The binder, a nanobody, covers a surface of a bacterial DinB family protein formed mainly by two loops: one that follows a helix near the N-terminus and displays a phenylalanine, and a polar one near the C-terminus. All structures and binding effects described here are computed, and none has been measured.

Target sequence: MIDKQMVLDSMLKEIHAIRHLASKVPAGFESYRPGEKQRSMIELLRYLTYCGISGLKAGLSGNWDIGKSLAEGAAKLSLAEIPAALDRQASELKGLFAAIAPDDLSKKMIQRPGQEALPLGRFILDSGFKYLPSYKMQLFLYLKQSGQQSLNSSNLWRGEDPKPN

Starting nanobody: QVQLVESGGGLVQAGDSLRLSCAASGRNSSISASGWFRQAPGKERERVASISLTDDRTDYADSVKGRFTISRDNAKRTLYLQMNTLKPEDTAVYYCAAMLSGGRFYWGQGTQVTVSS

Co-folded model of the target and the binder:
């Protein structure tokens, strides 16, 4: 049985680390992109403000257009607004998980159009949680490739600057 | 293609000041942001200061706030780093960096700054 609180806590830790990494973006460098057809750093940061909750909102409501609305709402966020938007996702995740009954994790089925139905517990992992560490790693690599080579596992996993020594 | 050339490095004593310059050359480049980075012996390259050329936002590493000032001269396509109250831990090769409007990033060759106690 998947413990919903354990999943939520893991998602919140990812958001904490993402928030820390966002603080490392130098002024003006949010326009960095590694290639023409890849997101810029600011586009990636905007996505990180909703990528963890988007699928969960869609699946629980049955409204699979929610992702478009979230993307539109994030599209104009400045670098300075990213931390507050990350905090809003964290707060909304807490509320969303509080409303999920423990039995629902195994008994409630979620079906993304064109795909097989999944138990809610698996759906949370596959369509919510997985996006945070995946796109966090992309952000980390953008920061290193744009010059911040001293960032390491402390920044990525714990959301902290490396300890002295 | 953009070429970046740093100058103004040297050997100084703790408490001294230095001003680094970075001249951008090359044809028809649109620089949207610039910065200074440094690499101390045995360490990885780290951000020192950056400036957005579209709206003049700046930021600084905590270790240099209040001591270093980044500025620019648009007409000369030159970036500056005024370094005051230098400490031995500021010893590093200092690199200028420029980012073009398309997001591509270029480095200079670096200039050595050595601060003796």
């Amino acid at each position: 049985m998947i413990d919903k609180q354990m999943v939520l806590d893991s998602m919140l830790k990812e958001i904490h680390a993402i928030r820390h990494l966002a603080s490392k973006v130098p002024a003006g460098f949010e326009s960095y992109r590694p290639g023409e057809k890849q997101r810029s750093m600011i586009e990636l940061l905007r996505y990180l403000t909703y990528c963890g909750i988007s699928g969960l909102k869609a699946g629980l409501s049955g409204n699979w257009d929610i992702g478009k609305s979230l993307a539109e709402g994030a599209a104009k966020l400045s670098l300075a607004e990213i931390p507050a938007a990350l905090d809003r996702q964290a707060s909304e995740l807490k509320g969303l998980f509080a409303a999920i009954a423990p039995d629902d994790l195994s008994k409630k089925m979620i079906q993304r159009p064109g795909q097989e139905a999944l138990p809610l517990g698996r759906f949370i992992l596959d369509s919510g949680f997985k996006y945070l560490p995946s796109y966090k790693m992309q952000l980390f690599l953008y920061l290193k490739q744009s010059g911040q080579q001293s960032l390491n596992s402390s920044n990525l996993w714990r959301g902290e600057d490396p300890k002295p020594n | 293609q953009v070429q970046l050339v740093e100058s103004g490095g040297g050997l100084v004593q703790a408490g001294d000041s230095l001003r680094l310059s970075c001249a951008a050359s090359g044809r028809n480049s649109s620089i949207s942001a610039s910065g200074w980075f440094r690499q101390a012996p045995g360490k990885e390259r780290e951000r020192v200061a950056s400036i957005s050329l579209t709206d003049d936002r700046t930021d600084y590493a905590d270790s240099v706030k209040g001591r270093f000032t980044i500025s620019r001269d648009n007409a000369k396509r030159t970036l500056y780093l005024q370094m005051n109250t230098l400490k031995p831990e500021d010893t590093a090769v200092y690199y200028c960096a420029a980012m073009l409007s398309g997001g591509r990033f270029y480095w200079g060759q670096g200039t050595q700054v050595t601060v003796s106690s």

Residues are numbered sequentially along each chain, without an antibody numbering scheme. In the starting model, binder residues Ala33, Phe37, Ser50, Met99 and Phe105 gather around target Phe29. The nanobody's CDR2 lies along target Pro26 to Glu30, and its framework Arg45 forms backbone hydrogen bonds with target Gln149 and Ser150. Mutations are always in the binder, and each variant is compared with its parent, the best design up to that point.

S52E changes a CDR2 serine that only grazes target Ala27 and Gly28. The variant is predicted to bind much more weakly. It has no reliable pose, so the cause is uncertain, but a long acidic side chain may fit poorly against this loop, close to target Glu30.

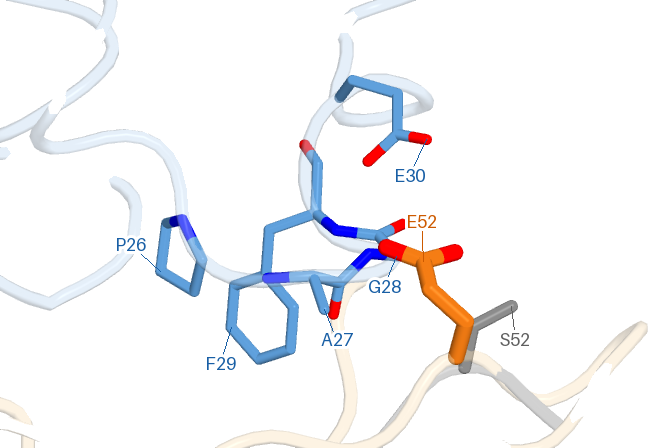
S52E laid onto the parent's pose near target Pro26 to Glu30, with the old side chain in gray, the new one in orange and target residues in blue. Each close-up shows one of several predicted models, with close polar atoms joined by dashes; only those that persist from model to model count as bonds in the text.

S34T/S52D/T58L alters three residues at the margin of the interface: Ser34 in CDR1 lightly touches target Phe29, Ser52 skims target Ala27 and Gly28, and Thr58 in CDR2 just reaches target Ala27. Predicted binding is far weaker. No dependable complex emerges, and the loss cannot be assigned to any one mutation.

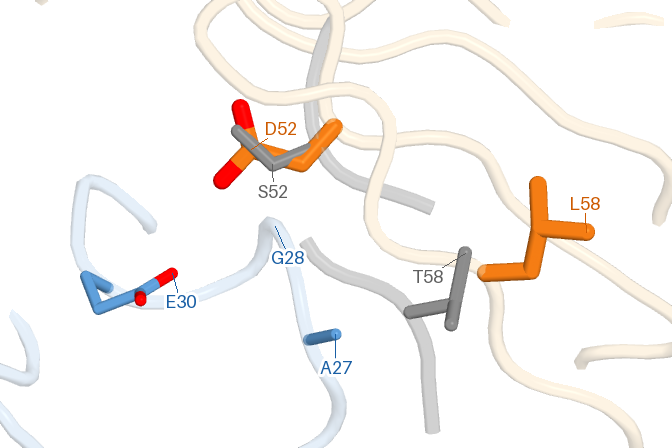
S52D and T58L with target Ala27, Gly28 and Glu30.

In R57L/G103S/F105H, the CDR2 arginine being replaced forms a salt bridge with target Glu30. In CDR3, Gly103 brushes target Ser31 to Arg33, and Phe105 rests against target Phe29 and Ser146. This combination is expected to bind much more weakly, and its placement is unresolved. Removing the charge pair and putting a more polar ring beside target Phe29 could both contribute.

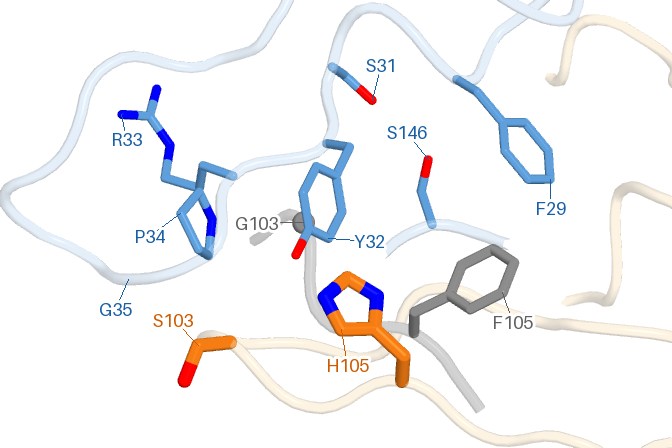
F105H and G103S laid onto the parent's pose, with target Phe29, Ser31 to Gly35 and Ser146.

G35I/S50G/I51V replaces Ser50 in CDR2, which hydrogen-bonds to the backbone of target Ala27 and lies against target Phe29. Its neighbor Ile51 and CDR1 Gly35 make only faint contact, with target Ala27 and Phe29 respectively. The variant is predicted to bind about as tightly as the parent, which is retained.

Gly50 and Val51 just reach target Ala27, and Ile35 has no consistent contact. Binder Arg47 now hydrogen-bonds to the Ala27 backbone, perhaps making up for the missing hydroxyl. Binder Phe37 and Glu44 lose their packing against target Phe29 and Gln149 respectively, and binder Asp55 comes near the like charge of target Glu30.

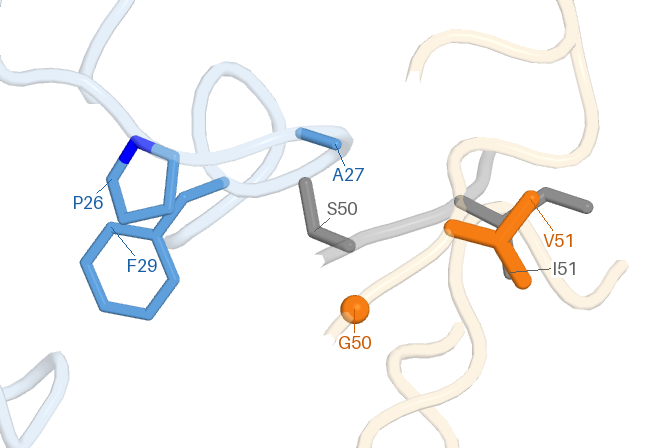
S50G and I51V with target Pro26, Ala27 and Phe29.

S50Y puts an aromatic ring in place of the same serine, which meets target Ala27 and Phe29. Much weaker binding is predicted, with no well-defined pose. Since glycine is tolerated here in the preceding combination, a lack of room is a likelier explanation than loss of the serine's hydrogen bond.

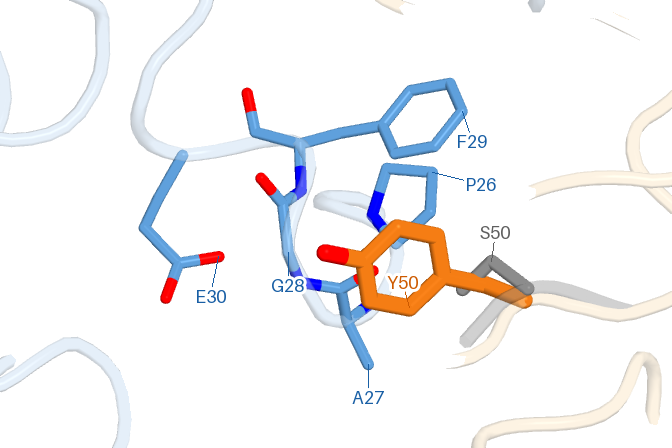
S50Y laid onto the parent's pose beside target Pro26 to Glu30.

A33Y enlarges a CDR1 alanine whose methyl group sits against target Gly28 and Phe29. The variant is predicted to bind far more weakly and cannot be placed with confidence. The two chains probably approach too closely here to admit a tyrosine.

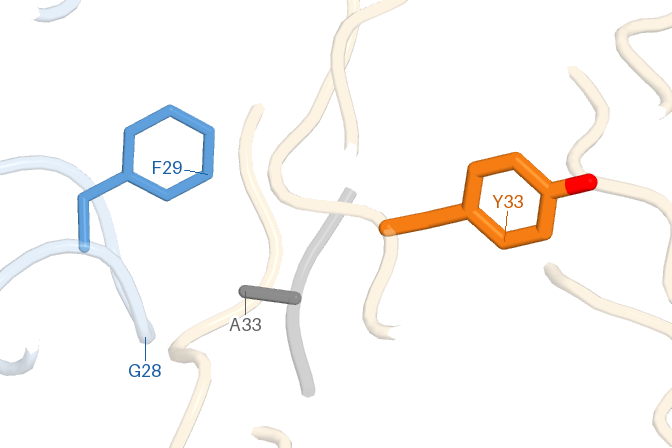
A33Y laid onto the parent's pose beside target Gly28 and Phe29.

S52G removes the serine side chain that skims target Ala27 and Gly28. Computed binding is much weaker, and the pose becomes uncertain. Such light contacts do not explain so large an effect, although glycine may make CDR2 more flexible.

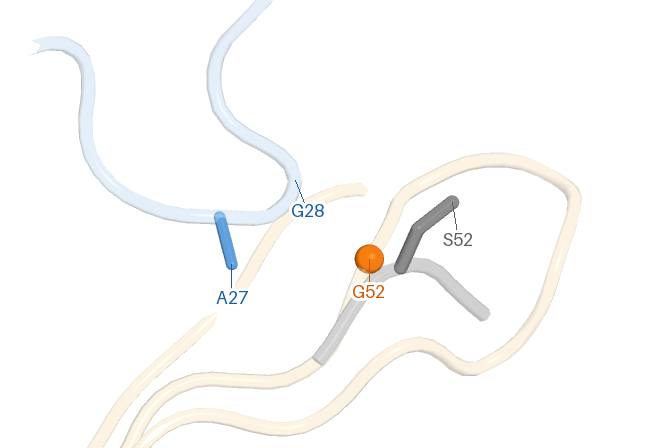
S52G with target Ala27 and Gly28.

M99W replaces the CDR3 methionine that lies across target Phe29, Ser31 and Tyr32. This variant is expected to bind far more weakly than the parent. No trustworthy pose is found; a broad, rigid indole may be unable to follow a surface to which methionine can adapt.

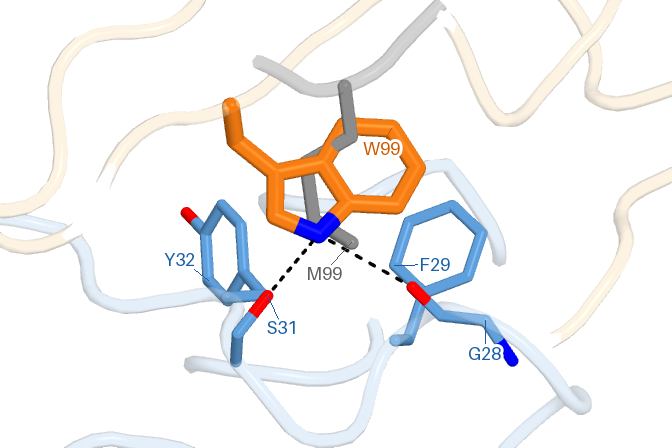
M99W with target Gly28, Phe29, Ser31 and Tyr32.

A33N/S50T/F105D changes three residues that all touch target Phe29. Ala33 also contacts target Gly28, Ser50 bonds to the target Ala27 backbone, and Phe105 meets target Ser146. The prediction is for much weaker binding, without a settled pose. Added bulk at positions 33 and 50 and a charge beside the target's aromatic ring are plausible causes, but they are not separated here.

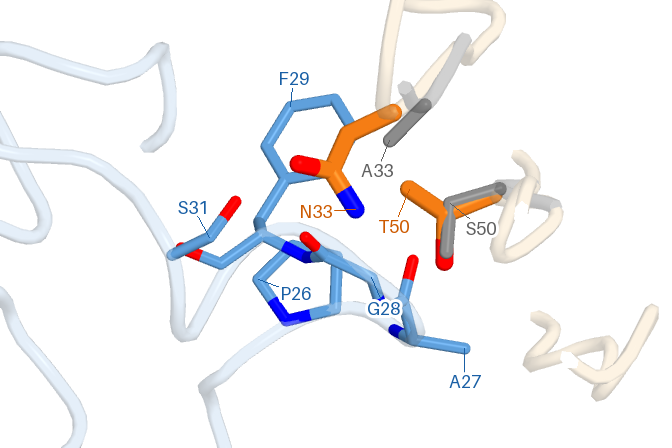
A33N and S50T laid onto the parent's pose, with target Pro26 to Phe29 and Ser31.

A33G/S34E/S52D trims the alanine lying against target Gly28 and Phe29, and makes acids of the serines that graze target Phe29 (Ser34) and target Ala27 and Gly28 (Ser52). The variant is predicted to bind much more tightly, and it becomes the parent.

Gly33 forms a backbone-to-backbone hydrogen bond with target Gly28, binder Ser32 also bonds to the Gly28 backbone, and binder Ala97 gains contact with target Phe29. Asp52 lies against target Ala27 and Gly28, while Glu34 remains marginal. The gain comes despite like charges near each other: binder Asp52 with target Glu30, and binder Asp62 with target Asp161. Losing the methyl group may let CDR1 settle closer to the target loop. No mutation is isolated, however, and S52D also appears in the unfavorable S34T/S52D/T58L, so its effect may depend on its partners.

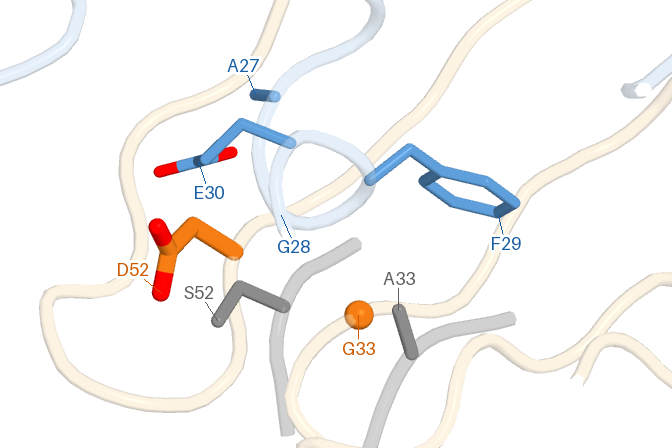
S52D and A33G with target Ala27 to Glu30.

S32I replaces a CDR1 serine that, in this parent, hydrogen-bonds to target Ser31 and the backbone of target Gly28. The variant is predicted to bind more weakly. Ile32 only brushes those residues, the bond from binder Gly33 to target Gly28 disappears, and binder Phe105 loses its packing against target Phe29. The serine hydroxyl probably helps hold CDR1 in position.

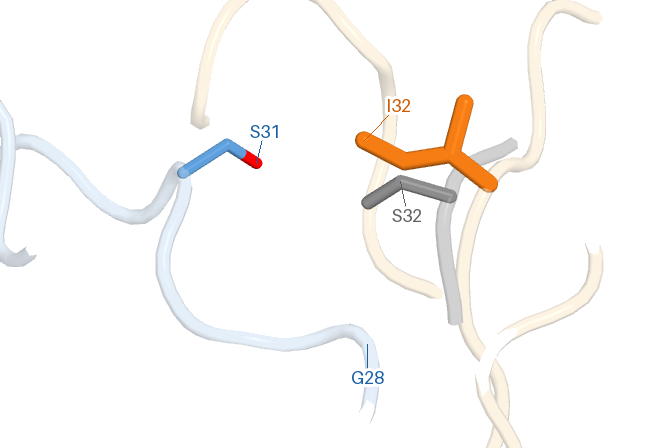
S32I with target Gly28 and Ser31.

G102D adds a negative charge at a CDR3 glycine in slight contact with target Arg33. Predicted binding is essentially unchanged, and the mutation is not kept. Asp102 is similarly peripheral and forms no salt bridge with the arginine, which suggests that a nearby opposite charge is not enough.

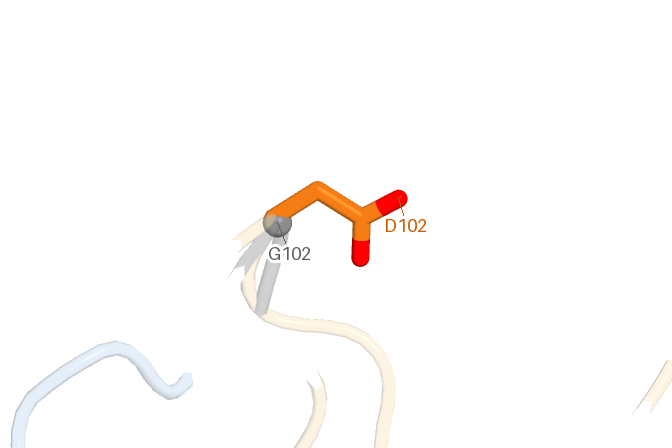
G102D, with no target residue close enough to be drawn.

F105L exchanges the CDR3 ring that contacts target Phe29 and Ser146 for a smaller aliphatic side chain. This variant is predicted to bind more tightly and is carried forward as the parent. Leu105 keeps those contacts and also reaches target Tyr32, while binder Arg45 gains packing against target Gly147. Leucine preserves the nonpolar character of the position and probably fits beside the target's aromatic residues better than a flat ring does.

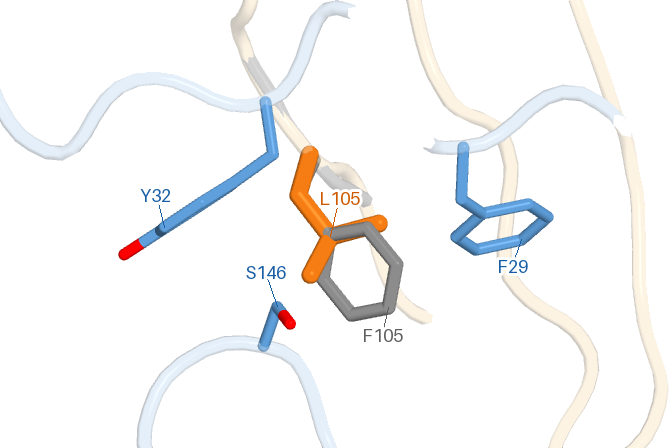
F105L with target Phe29, Tyr32 and Ser146.

D52W/M99Y/G102D replaces Asp52, which lies on target Ala27 and Gly28 near Glu30; Met99, which covers target Phe29 and Tyr32; and Gly102, at the edge of target Arg33. Binding is predicted to be far weaker.

The modelled nanobody moves to a different surface. Trp52 contacts target Leu60 and Lys108 and hydrogen-bonds to target Asp104. Tyr99 bonds to the backbone of target Lys57 and meets target Leu60, Ser61 and Leu96, while Asp102 grazes target Ile66. Because G102D alone has little effect, the likely cause is that one or both aromatic side chains do not fit the original site.

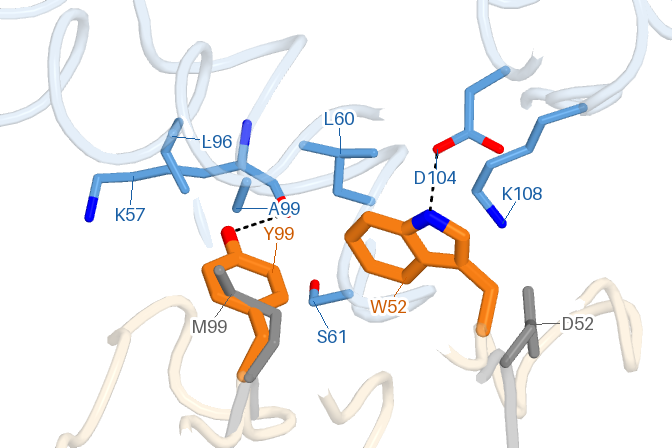
M99Y and D52W, with the parent laid onto the new pose, near target Lys57, Leu60, Ser61, Leu96, Asp104 and Lys108.

G103P changes a CDR3 glycine whose backbone, in the current parent, hydrogen-bonds to the backbone of target Arg33. Weaker binding is predicted. Pro103 rests against Arg33 without that bond, and binder Arg57 loses its packing against target Ala27. Proline has no amide hydrogen and restricts the backbone, and either feature could disturb the local geometry.

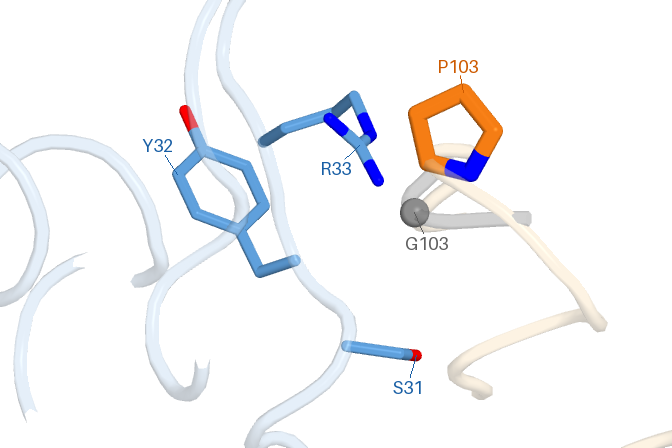
G103P with target Ser31, Tyr32 and Arg33.

R57P replaces the CDR2 arginine, which in this parent lies against target Ala27 and no longer forms a salt bridge. The variant is expected to bind more weakly. Pro57 makes only slight contact with Ala27, so lost packing is a likely cause, possibly together with strain in CDR2.

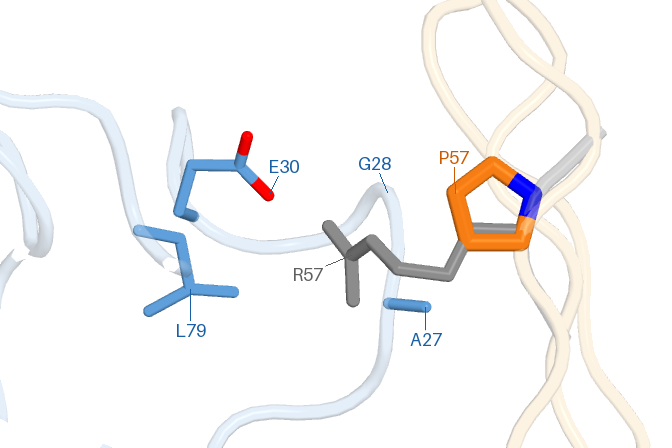
R57P with target Ala27, Gly28, Glu30 and Leu79.

G103D places an acidic side chain on the glycine that pairs with the backbone of target Arg33. This variant is predicted to bind more weakly than the parent. The backbone bond survives, but no salt bridge forms. Binder Met99 gains contact with target Ser31, while the backbone of binder Leu100 loses its hydrogen bond to that serine. Taken with the proline result, this suggests that CDR3 sits best with glycine here.

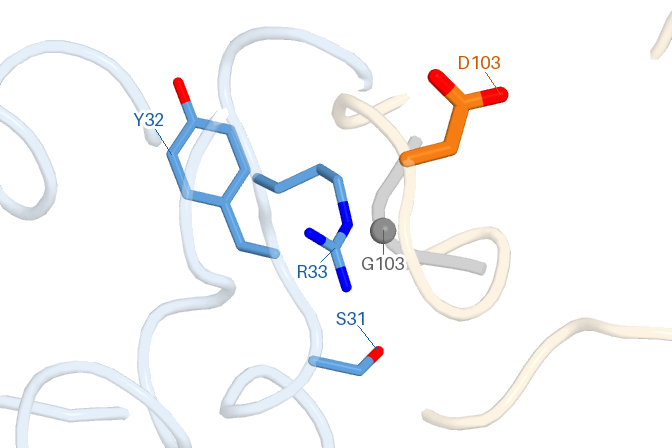
G103D with target Ser31, Tyr32 and Arg33.

The best design overall is A33G/S34E/S52D/F105L. It is predicted to bind much more tightly than the starting nanobody, and its interface is modelled with confidence.

Final nanobody: QVQLVESGGGLVQAGDSLRLSCAASGRNSSISGEGWFRQAPGKERERVASIDLTDDRTDYADSVKGRFTISRDNAKRTLYLQMNTLKPEDTAVYYCAAMLSGGRLYWGQGTQVTVSS

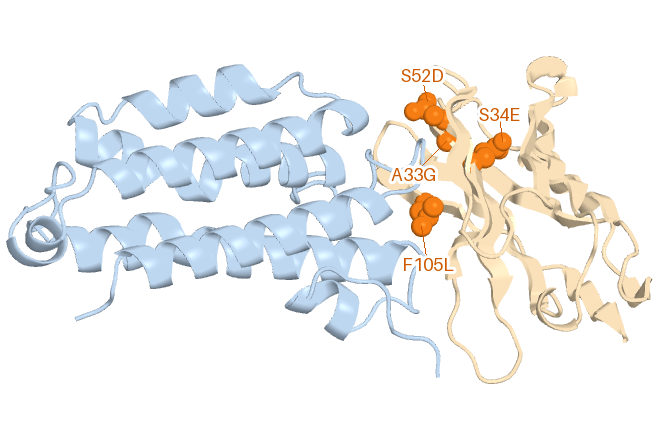
The final complex, with the target in pale blue, the binder in pale orange and side chains that differ from the start as orange spheres.

On this target, the predictions favor a close-fitting, largely nonpolar surround for Phe29, supplied by binder Phe37, Ser50, Ala97, Met99 and Leu105. Methionine is preferred to tryptophan at position 99, and leucine to phenylalanine at 105; both also reach target Tyr32.

Along the rest of that loop, they favor small residues and hydrogen bonds to the target backbone. Binder Ser32 and Gly33 engage target Gly28, binder Ser50 and Asp59 engage target Ala27, and binder Gly103 pairs with target Arg33. Binder Arg57 and Asp52 add packing against target Ala27, although Gly33, Glu34 and Asp52 are supported only as a set. On the other loop, framework residues Phe37, Glu44, Arg45, Arg47 and Trp107 cover target Gly147 to Ser150, but their importance is not tested by mutation.

The predictions argue against large aromatics at binder positions 33, 50 and 99, isoleucine at 32, proline at 57 or 103, and glutamate or glycine at 52, at least in the parents tested. Acidic residues at 102 or 103 bring no predicted benefit from the nearby target Arg33.